Scientist: The surface in question is on the core-binding domain of XerD, a tyrosine recombinase from Chlamydia trachomatis. The binder, a 93-residue minibinder, covers two helical stretches of it, with a greasy strip down the middle and charged residues around the edges. Every structure here, and every verdict on binding, is computed and not measured at the bench.
The target sequence is: LFHKRLIEQFTIFLSVDRGISPLSVQAYCQDVLLFLQRASIEATDRINQESVFLFVEKCHKAKESETTLARRLIALKVFFHFLK
The starting binder sequence is: QRRRNRFLAGNGAILEVLRMRERDDALELRLRVIRDGRALGTLSVRVGEDTVTVRPDSSSAMFRAIEAEFKVSPYLRASANVLRDAGELEAQQ

Co-folded model of the target and the binder:
């Protein structure tokens, strides 16, 4: 529920406030959802530096390439701007 | 089982965070460079809004490659920038 509601709000931000294409919105939201899942985020006050390190660790353990992780981290940067 | 704050460099080195401090709207990192289980030295990174400054403790090819990666690689630069943004969110809470 928390993930679904937060992702819905981020989708609106990307689509309406930023005017980003539907395919790009989907990609950003997929990366952010993965962050929330891998870092076990169940409330926004759990989004912190430790959660970023945990996410990176989990991506590495999943054998993801540096290119893939870079893309996910760029999506996180946009997401963190949204959270401000 | 134990978790340590770290990055992975594109050349296979592990960058273990020894210190992380936020100062003057920038994130300052002190990193230990580890390769094949051996500590090779340290480097310092300062990440501002649009800048990254790297000061390695060694002039070896390994450290020069890591310095270059911070300046041009989307992975290490994005990692540092996201950590900076995460610290700002924490401070607002």
């Amino acid at each position: 529920l928390f993930h679904k509601r937060l992702i819905e709000q981020f989708t609106i931000f990307l689509s309406v406030d930023r005017g980003i294409s539907p395919l790009s919105v989907q990609a950003y939201c997929q990366d952010v959802l993965l962050f929330l899942q891998r870092a076990s985020i169940e409330a926004t006050d759990r989004i912190n530096q430790e959660s970023v390190f945990l996410f990176v660790e989990k991506c590495h353990k999943a054998k993801e390439s540096e290119t893939t992780l870079a893309r996910r981290l760029i999506a996180l940067k946009v997401f963190f701007h949204f959270l401000k | 089982q134990r978790r340590r704050n770290r990055f992975l460099a594109g050349n296979g080195a592990i960058l273990e965070v020894l210190r992380m401090r936020e100062r003057d709207d920038a994130l300052e990192l002190r990193l230990r460079v580890i390769r094949d289980g051996r500590a090779l030295g340290t480097l310092s990174v300062r990440v501002g809004e649009d800048t990254v400054t790297v000061r390695p403790d060694s002039s070896s090819a390994m450290f020069r490659a890591i310095e270059a990666e911070f300046k041009v690689s989307p992975y290490l630069r994005a990692s540092a920038n996201v950590l900076r943004d995460a610290g700002e969110l924490e401070a607002q809470q």
Which residues meet in the starting model?

Colleague: The target's strip includes V52, F53, L69, L73, L76 and F80. Its acids E50, E57 and E66 lie toward one side, and its bases K77 and K84 toward the other. The binder lays its helix 2 along the strip, with Y75, V82, L83, A86 and L89 facing the target. Its first two strands and the loop before them cover F53, and R3 in that loop pairs with the target's E57. That starting design is the first reference, and each trial is compared with whatever the reference is at the time.

Scientist: The first trial makes two substitutions near the end of helix 2, L89A and Q92V. What happens?

Colleague: The pair is a poorer predicted binder, so the reference stays as it is. In the reference, L89 rests against the target's F80, L83 and K84, while Q92 only grazes K84. A89 keeps just a faint touch on F80, and V92 has no steady partner. The likely reason is size: alanine is too short to cover what leucine covers. The trial can't separate the two substitutions, though.

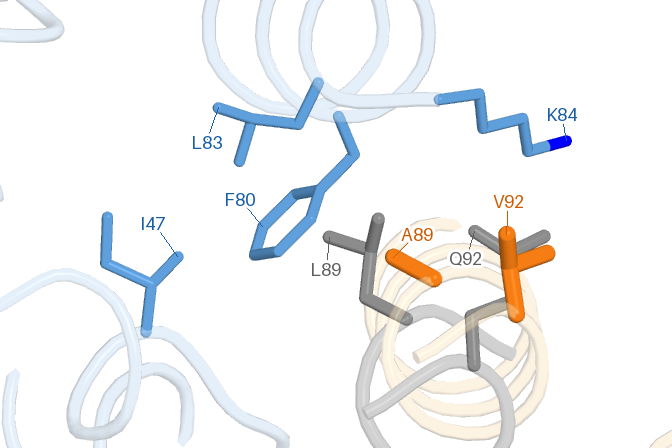
L89A and Q92V, with the old side chains in gray, the new ones in orange and the target's I47, F80, L83 and K84 in blue. Only one of the repeated predictions is pictured each time, with dashes for its possible hydrogen bonds; a bond that most other predictions lack is treated as absent in the text.

Scientist: Now E22K on strand 2 together with N81E on helix 2. One acid goes and another appears. Does that help?

Colleague: Yes, this is a better predicted binder, and both substitutions carry forward into the reference. E22 had a hydrogen bond to the target's Q49, and K22 has no steady contact. N81 touched nothing steadily, whereas E81 lies along the target's K77 and forms a salt bridge with it. The binder's D85 gives up its own salt bridge with K77. An acid facing a lysine is a sensible match, so N81E probably helps, but the trial doesn't isolate it from E22K.

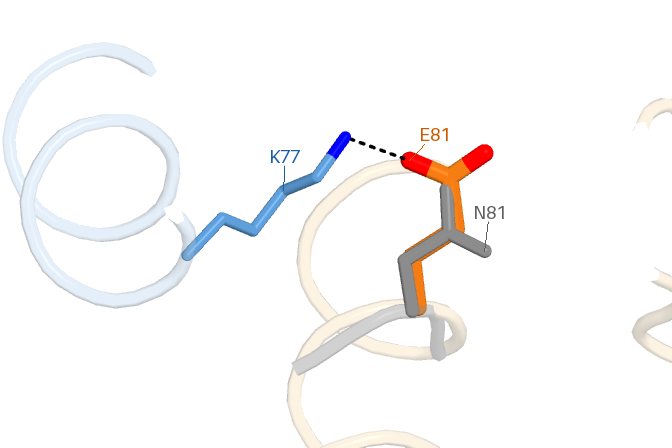
N81E, shown with the target's K77.

Scientist: On that new reference, the next trial combines F7L on strand 1 with A78N on helix 2. What does the prediction say?

Colleague: It is again a better predicted binder, so F7L and A78N join the reference. L7 still sits against the target's F53, as F7 did. N78 keeps A78's contact with L73 and adds a side-chain hydrogen bond to the backbone of A70. Elsewhere, Y75 loses its contact with L73, and E81 keeps its salt bridge but no longer lies along K77. The new hydrogen bond, which alanine's side chain can't make, is a plausible source of the gain, though F7L came with it.

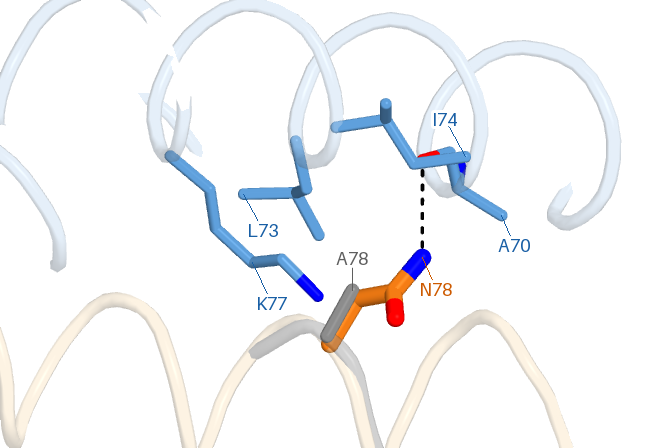
A78N, shown with the target's A70, L73, I74 and K77.

Scientist: Next, V17F on strand 2 and L83G in the middle of helix 2. One side chain grows and the other vanishes.

Colleague: This pair is a much poorer predicted binder, and the binder settles in a different pose. The reference is unchanged. There, L83 nestles against the target's Q49, V52 and F53, and its backbone hydrogen-bonds to Q49. G83 has no steady contact at all. F17 keeps V17's contact with F53 and adds V56, which doesn't rescue the design. Losing a nonpolar side chain from the centre of the helix probably hurts, but V17F may contribute too.

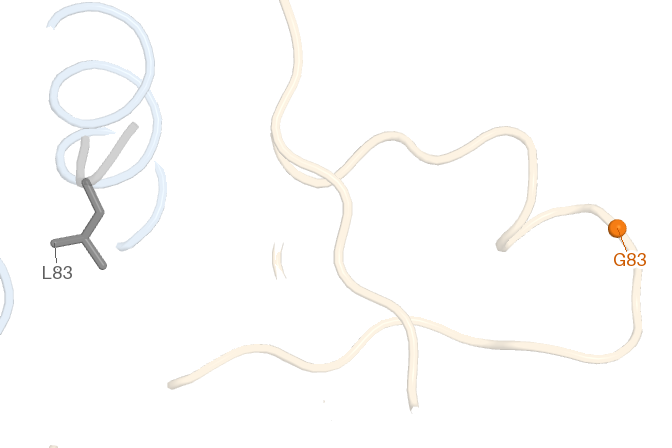
L83G, with the old binder laid onto the new pose and no target residue close enough to be drawn.

Scientist: The next trial changes R2P in the loop at the start of the chain and N78A on helix 2, which puts the original alanine back. Does it matter?

Colleague: It does: this is a poorer predicted binder, and N78 stays in the reference. A78 still leans on the target's L73 but loses the hydrogen bond to the backbone of A70. Residue 2 has no steady contact either as arginine or as proline. Several neighbours, Y75 and E81 among them, pick up contacts, while M20 lets go of F53. The result fits the idea that the asparagine's polar group is useful, although R2P clouds the test.

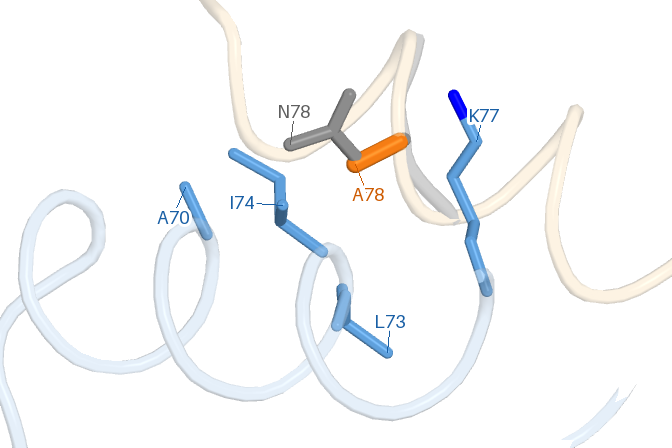
N78A, shown with the target's A70, L73, I74 and K77.

Scientist: Then a single substitution beside it, S79Q. Is a longer polar side chain useful there?

Colleague: It is a better predicted binder, and S79Q enters the reference. S79 only brushed the target's L73, while Q79 lies against both V56 and L73. L8 on strand 1 also gains contact with V56. There are costs: L7 loses F53, and Y75 loses both its hydrogen bond to H60 and its packing there. Glutamine's extra length probably explains the added reach, and here no second substitution shares the credit.

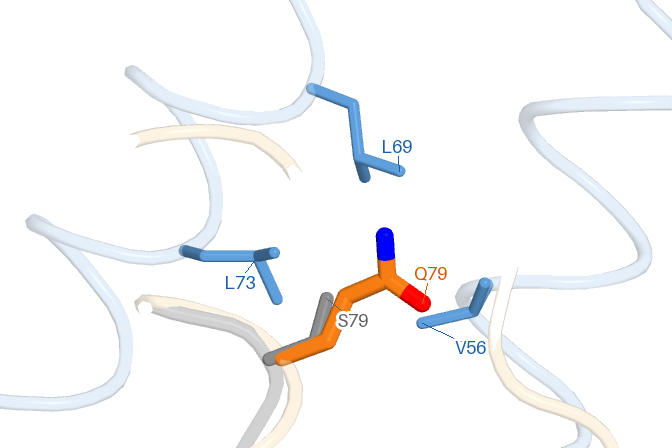
S79Q, shown with the target's V56, L69 and L73.

Scientist: Now R6E on strand 1, a reversal of charge, with Q92N near the end of helix 2.

Colleague: That makes a much poorer predicted binder, so neither is kept. R6 hardly meets the target's F53 in the reference, and E6 actually gains a firmer contact with it. Q92 merely skims K84, and N92 doesn't hold on to anything. The binder's E69 also ends up close to the target's E66, like charge near like charge, and E90 loses packing on Q49. Extra negative charge on a side where the target has acids may be the trouble, but the contacts don't fully explain so large a drop.

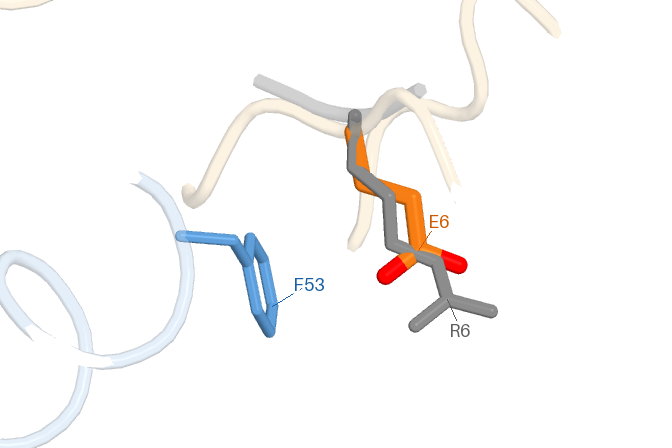
R6E, with the old binder laid onto the new pose and the target's F53 drawn.

Scientist: E88D is a gentler substitution: same charge, shorter side chain. What does it do on helix 2?

Colleague: It is neither a better nor a poorer predicted binder, so the reference stays put. E88 forms a salt bridge with the target's K84, and D88 forms it too. Keeping the negative charge appears to be enough here.

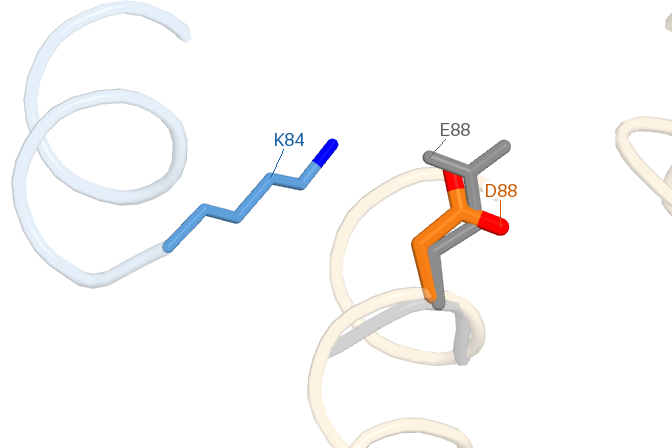
E88D, shown with the target's K84.

Scientist: What about N5W in the first loop, paired with L27T on strand 3?

Colleague: The combination is a much poorer predicted binder, and it is dropped. N5 rests on the target's F53, but W5 lies against Q49 instead. L27 has only a slight touch on Q49, and T27 loses it. E90 on helix 2 also loses its packing on Q49. Tryptophan's bulk may not fit where asparagine did, though L27T changes at the same time.

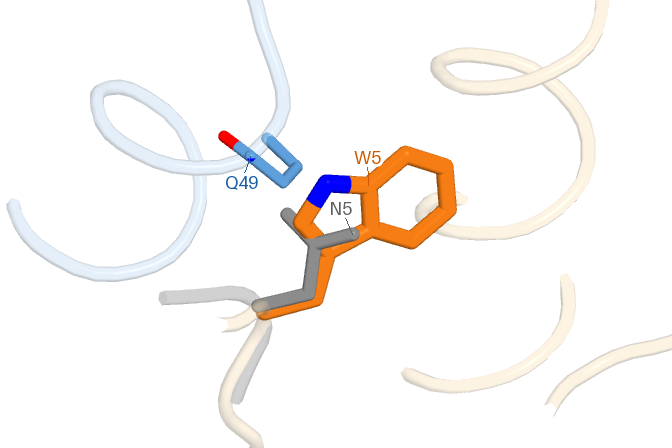
N5W, with the old binder laid onto the new pose and the target's Q49 drawn.

Scientist: The neighbouring loop position comes next, with R3F, along with L27I. Could an aromatic ring do the arginine's job?

Colleague: Not in this prediction: the pair is a poorer predicted binder, and R3 remains. By this stage R3 has its salt bridge with the target's E50 and also lies along L54 and E57. F3 trades all of that for contact with F53. I27, like T27 before it, has no steady contact. A neutral ring can't pair with an acid, which probably accounts for some of the loss, but L27I can't be ruled out.

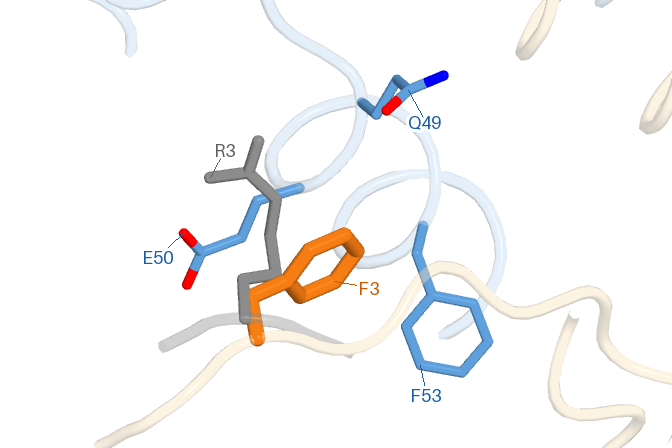
R3F, with the old binder laid onto the new pose and the target's Q49, E50 and F53 drawn.

Scientist: Y75I, by itself, swaps an aromatic side chain for a branched one near the start of helix 2. Is it tolerated?

Colleague: It is a poorer predicted binder, so Y75 stays. The tyrosine spans the target's E66 and L69. I75 keeps L69 and gains A70 but loses E66. Isoleucine is smaller and lacks the aromatic ring, so it probably covers this edge less well.

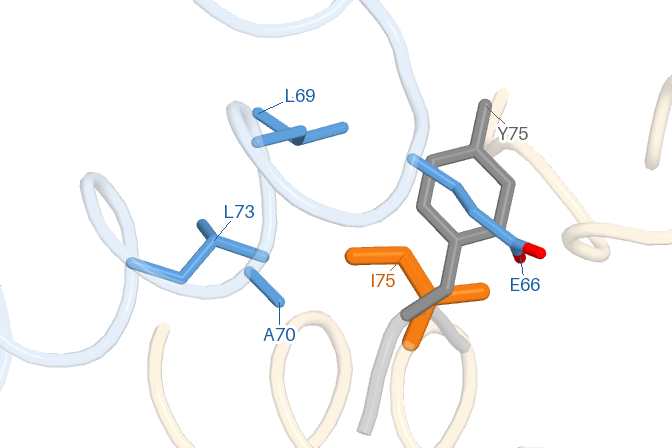
Y75I, shown with the target's E66, L69, A70 and L73.

Scientist: The next trial returns to the glutamine now in the reference, with Q79E. The size is nearly the same, but there is a negative charge. Does that count?

Colleague: Heavily: this lone substitution is a much poorer predicted binder. Q79 touches the target's V56 and L73, while E79 keeps only L73. L8 loses V56, A86 loses F80, and the binder's E69 comes close to the target's E66. With size almost constant, charge is the obvious suspect, since an acid gains little from nonpolar neighbours.

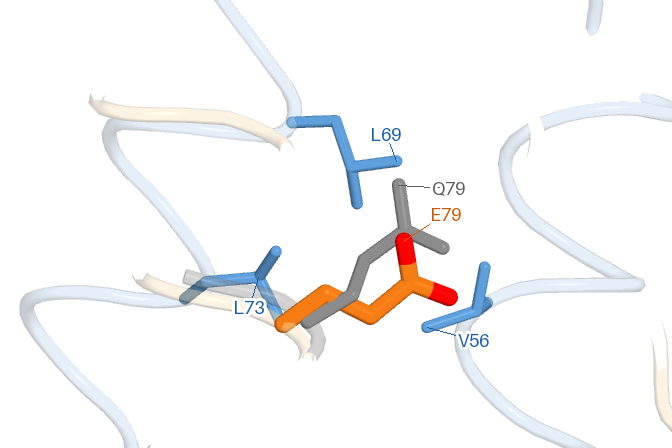
Q79E, shown with the target's V56, L69 and L73.

Scientist: Now R3V in the loop, with A86I on helix 2. The second should add greasy surface.

Colleague: It does add surface, yet the pair is a much poorer predicted binder, and the reference holds. A86 sits against the target's N48, Q49 and F80, and I86 keeps those and reaches I47 as well. V3 touches E50 but can't form R3's salt bridge, and it loses L54 and E57. Around them, N5 shifts from F53 to Q49, V17 loses F53 and M20 loses Q49. The larger side chain at 86 may push the binder out of its fit, but the loss of R3's charge is mixed in.

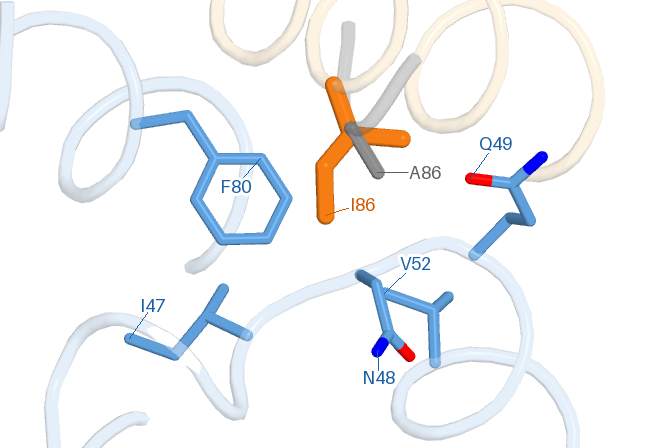
A86I, shown with the target's I47, N48, Q49, V52 and F80.

Scientist: V82G comes next, joined by E88D, which has already been tried alone.

Colleague: Together they give a much poorer predicted binder. V82 touches the target's V52, L73, L76, K77 and F80, and G82 keeps only traces of V52 and F80. D88 now just skims K84, without the salt bridge. N5, V17 and M20 shift much as they do with R3V and A86I. Because E88D alone changes little, most of the damage probably comes from V82G, which removes a nonpolar side chain from the middle of the greasy strip.

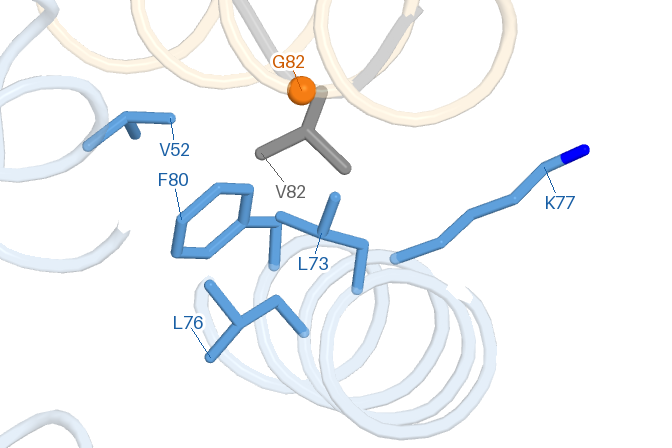
V82G, shown with the target's V52, L73, L76, K77 and F80.

Scientist: What about R6A on strand 1 with L89W on helix 2?

Colleague: They leave the prediction about level with the reference, so they aren't carried forward. A6 grazes the target's F53 just as R6 does. W89 keeps F80 and L83, gains I47 with a side-chain hydrogen bond to its backbone, and gives up K84. A86 loses N48. Tryptophan, like leucine, is large and mostly nonpolar, which may be why position 89 accepts it.

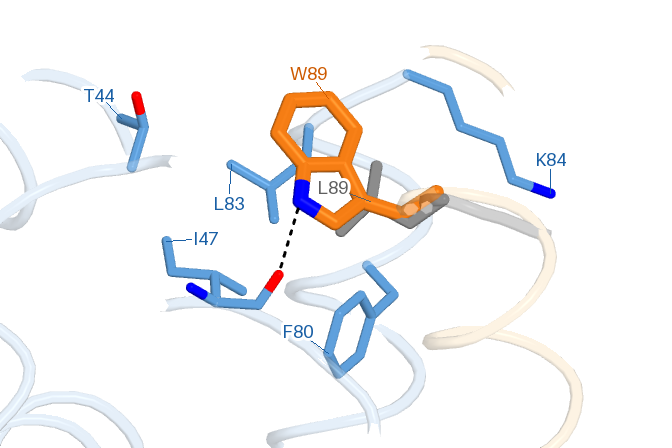
L89W, shown with the target's T44, I47, F80, L83 and K84.

Scientist: V82I is a milder substitution at a position already tried. Does one more carbon help?

Colleague: It makes no real difference to predicted binding, and V82 stays. I82 meets the same target residues: V52, L73, L76, K77 and F80. Nearby, N78 swaps its hydrogen bond to the backbone of A70 for one to K77 and loses L73, Y75 gains A70, and L89 loses K84. Both side chains are branched and nonpolar, so a similar result is reasonable.

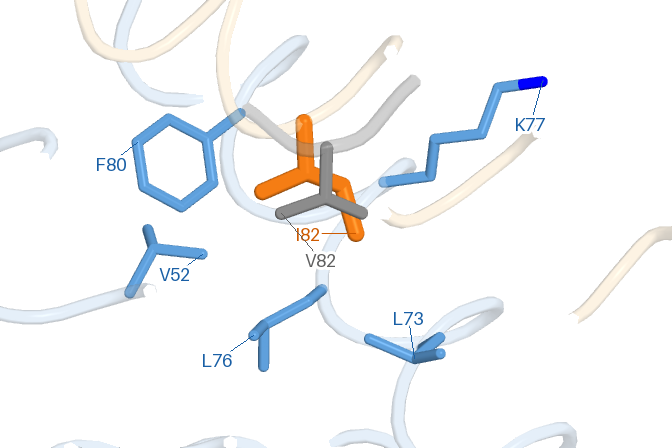
V82I, shown with the target's V52, L73, L76, K77 and F80.

Scientist: Next, N5L in the first loop and A86L on helix 2, both to leucine.

Colleague: This is a much poorer predicted binder, and both are left out. L5 moves from the target's F53 to Q49, as W5 does. L86 keeps N48, Q49 and F80 and adds V52. Meanwhile V17 loses F53, M20 loses both Q49 and F53, and E69 again comes near E66. Both positions may lack room for a larger side chain, but the trial can't say which one costs more.

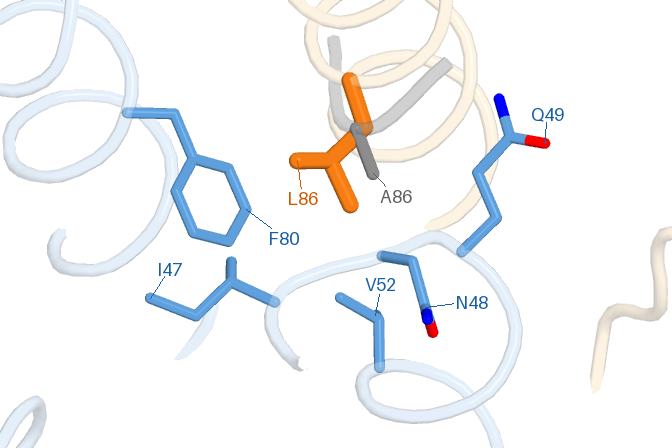
A86L, shown with the target's I47, N48, Q49, V52 and F80.

Scientist: And V17A on strand 2 with E90Q near the end of helix 2?

Colleague: The result is on a par with the reference, which therefore keeps V17 and E90. A17 has only a light touch on the target's F53. Q90 loses packing on Q49 but keeps N48 and the side-chain hydrogen bond to Q49's backbone. Glutamine is polar and close to glutamate in size, so the negative charge doesn't seem essential there.

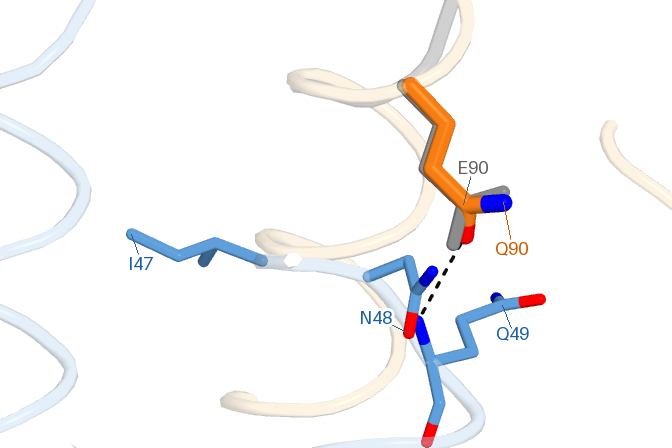
E90Q, shown with the target's I47, N48 and Q49.

Scientist: Which design stands at the end, and how does it compare with the start?

Colleague: It is the reference set by S79Q, carrying E22K, N81E, F7L, A78N and S79Q. It is a far better predicted binder than the starting design, and the model places it against the target with confidence. Whether it binds in reality is unknown.
The final binder sequence is: QRRRNRLLAGNGAILEVLRMRKRDDALELRLRVIRDGRALGTLSVRVGEDTVTVRPDSSSAMFRAIEAEFKVSPYLRNQAEVLRDAGELEAQQ

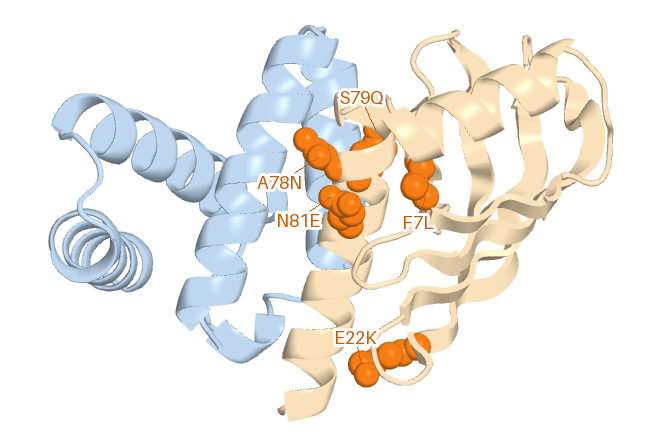
The whole final complex, with the target in pale blue, the binder in pale orange and the side chains that differ from the start as orange spheres.

Scientist: So what does this target want from a binder?

Colleague: The predictions favor a helix with a nonpolar face along the strip from V52 to F80. At binder position 82, valine and isoleucine serve equally well, while glycine fares badly. Position 83 seems to want its leucine, though glycine was tried there only alongside V17F. Position 89 favors a large nonpolar side chain, leucine or tryptophan, over alanine, with the caveat that each change there had a companion.

Size has limits. Position 86 appears to want a small residue, since isoleucine and leucine both gain contacts in designs that do much worse. Loop position 5 seems to prefer asparagine to tryptophan or leucine. Other substitutions were present in all of those trials, so these are leanings, not rules.

Next come the polar and aromatic positions. Tyrosine at 75 does better than isoleucine. Asparagine at 78 is favored over alanine, probably for its hydrogen bond to A70's backbone. At 79 the evidence is cleanest: a long, neutral glutamine beats both serine and glutamate.

Finally, match the charges. An arginine at 3 suits the target's E50 and E57, and an acid at 88 suits K84, whether glutamate or aspartate. An acid at 81 suits K77, though E22K came with it. Avoid adding an acid at 79, and be wary of one at 6, where alanine seems harmless but glutamate appears in a much poorer design. Above all, don't judge a substitution by added contact alone: several here touch more of the target and still lose ground.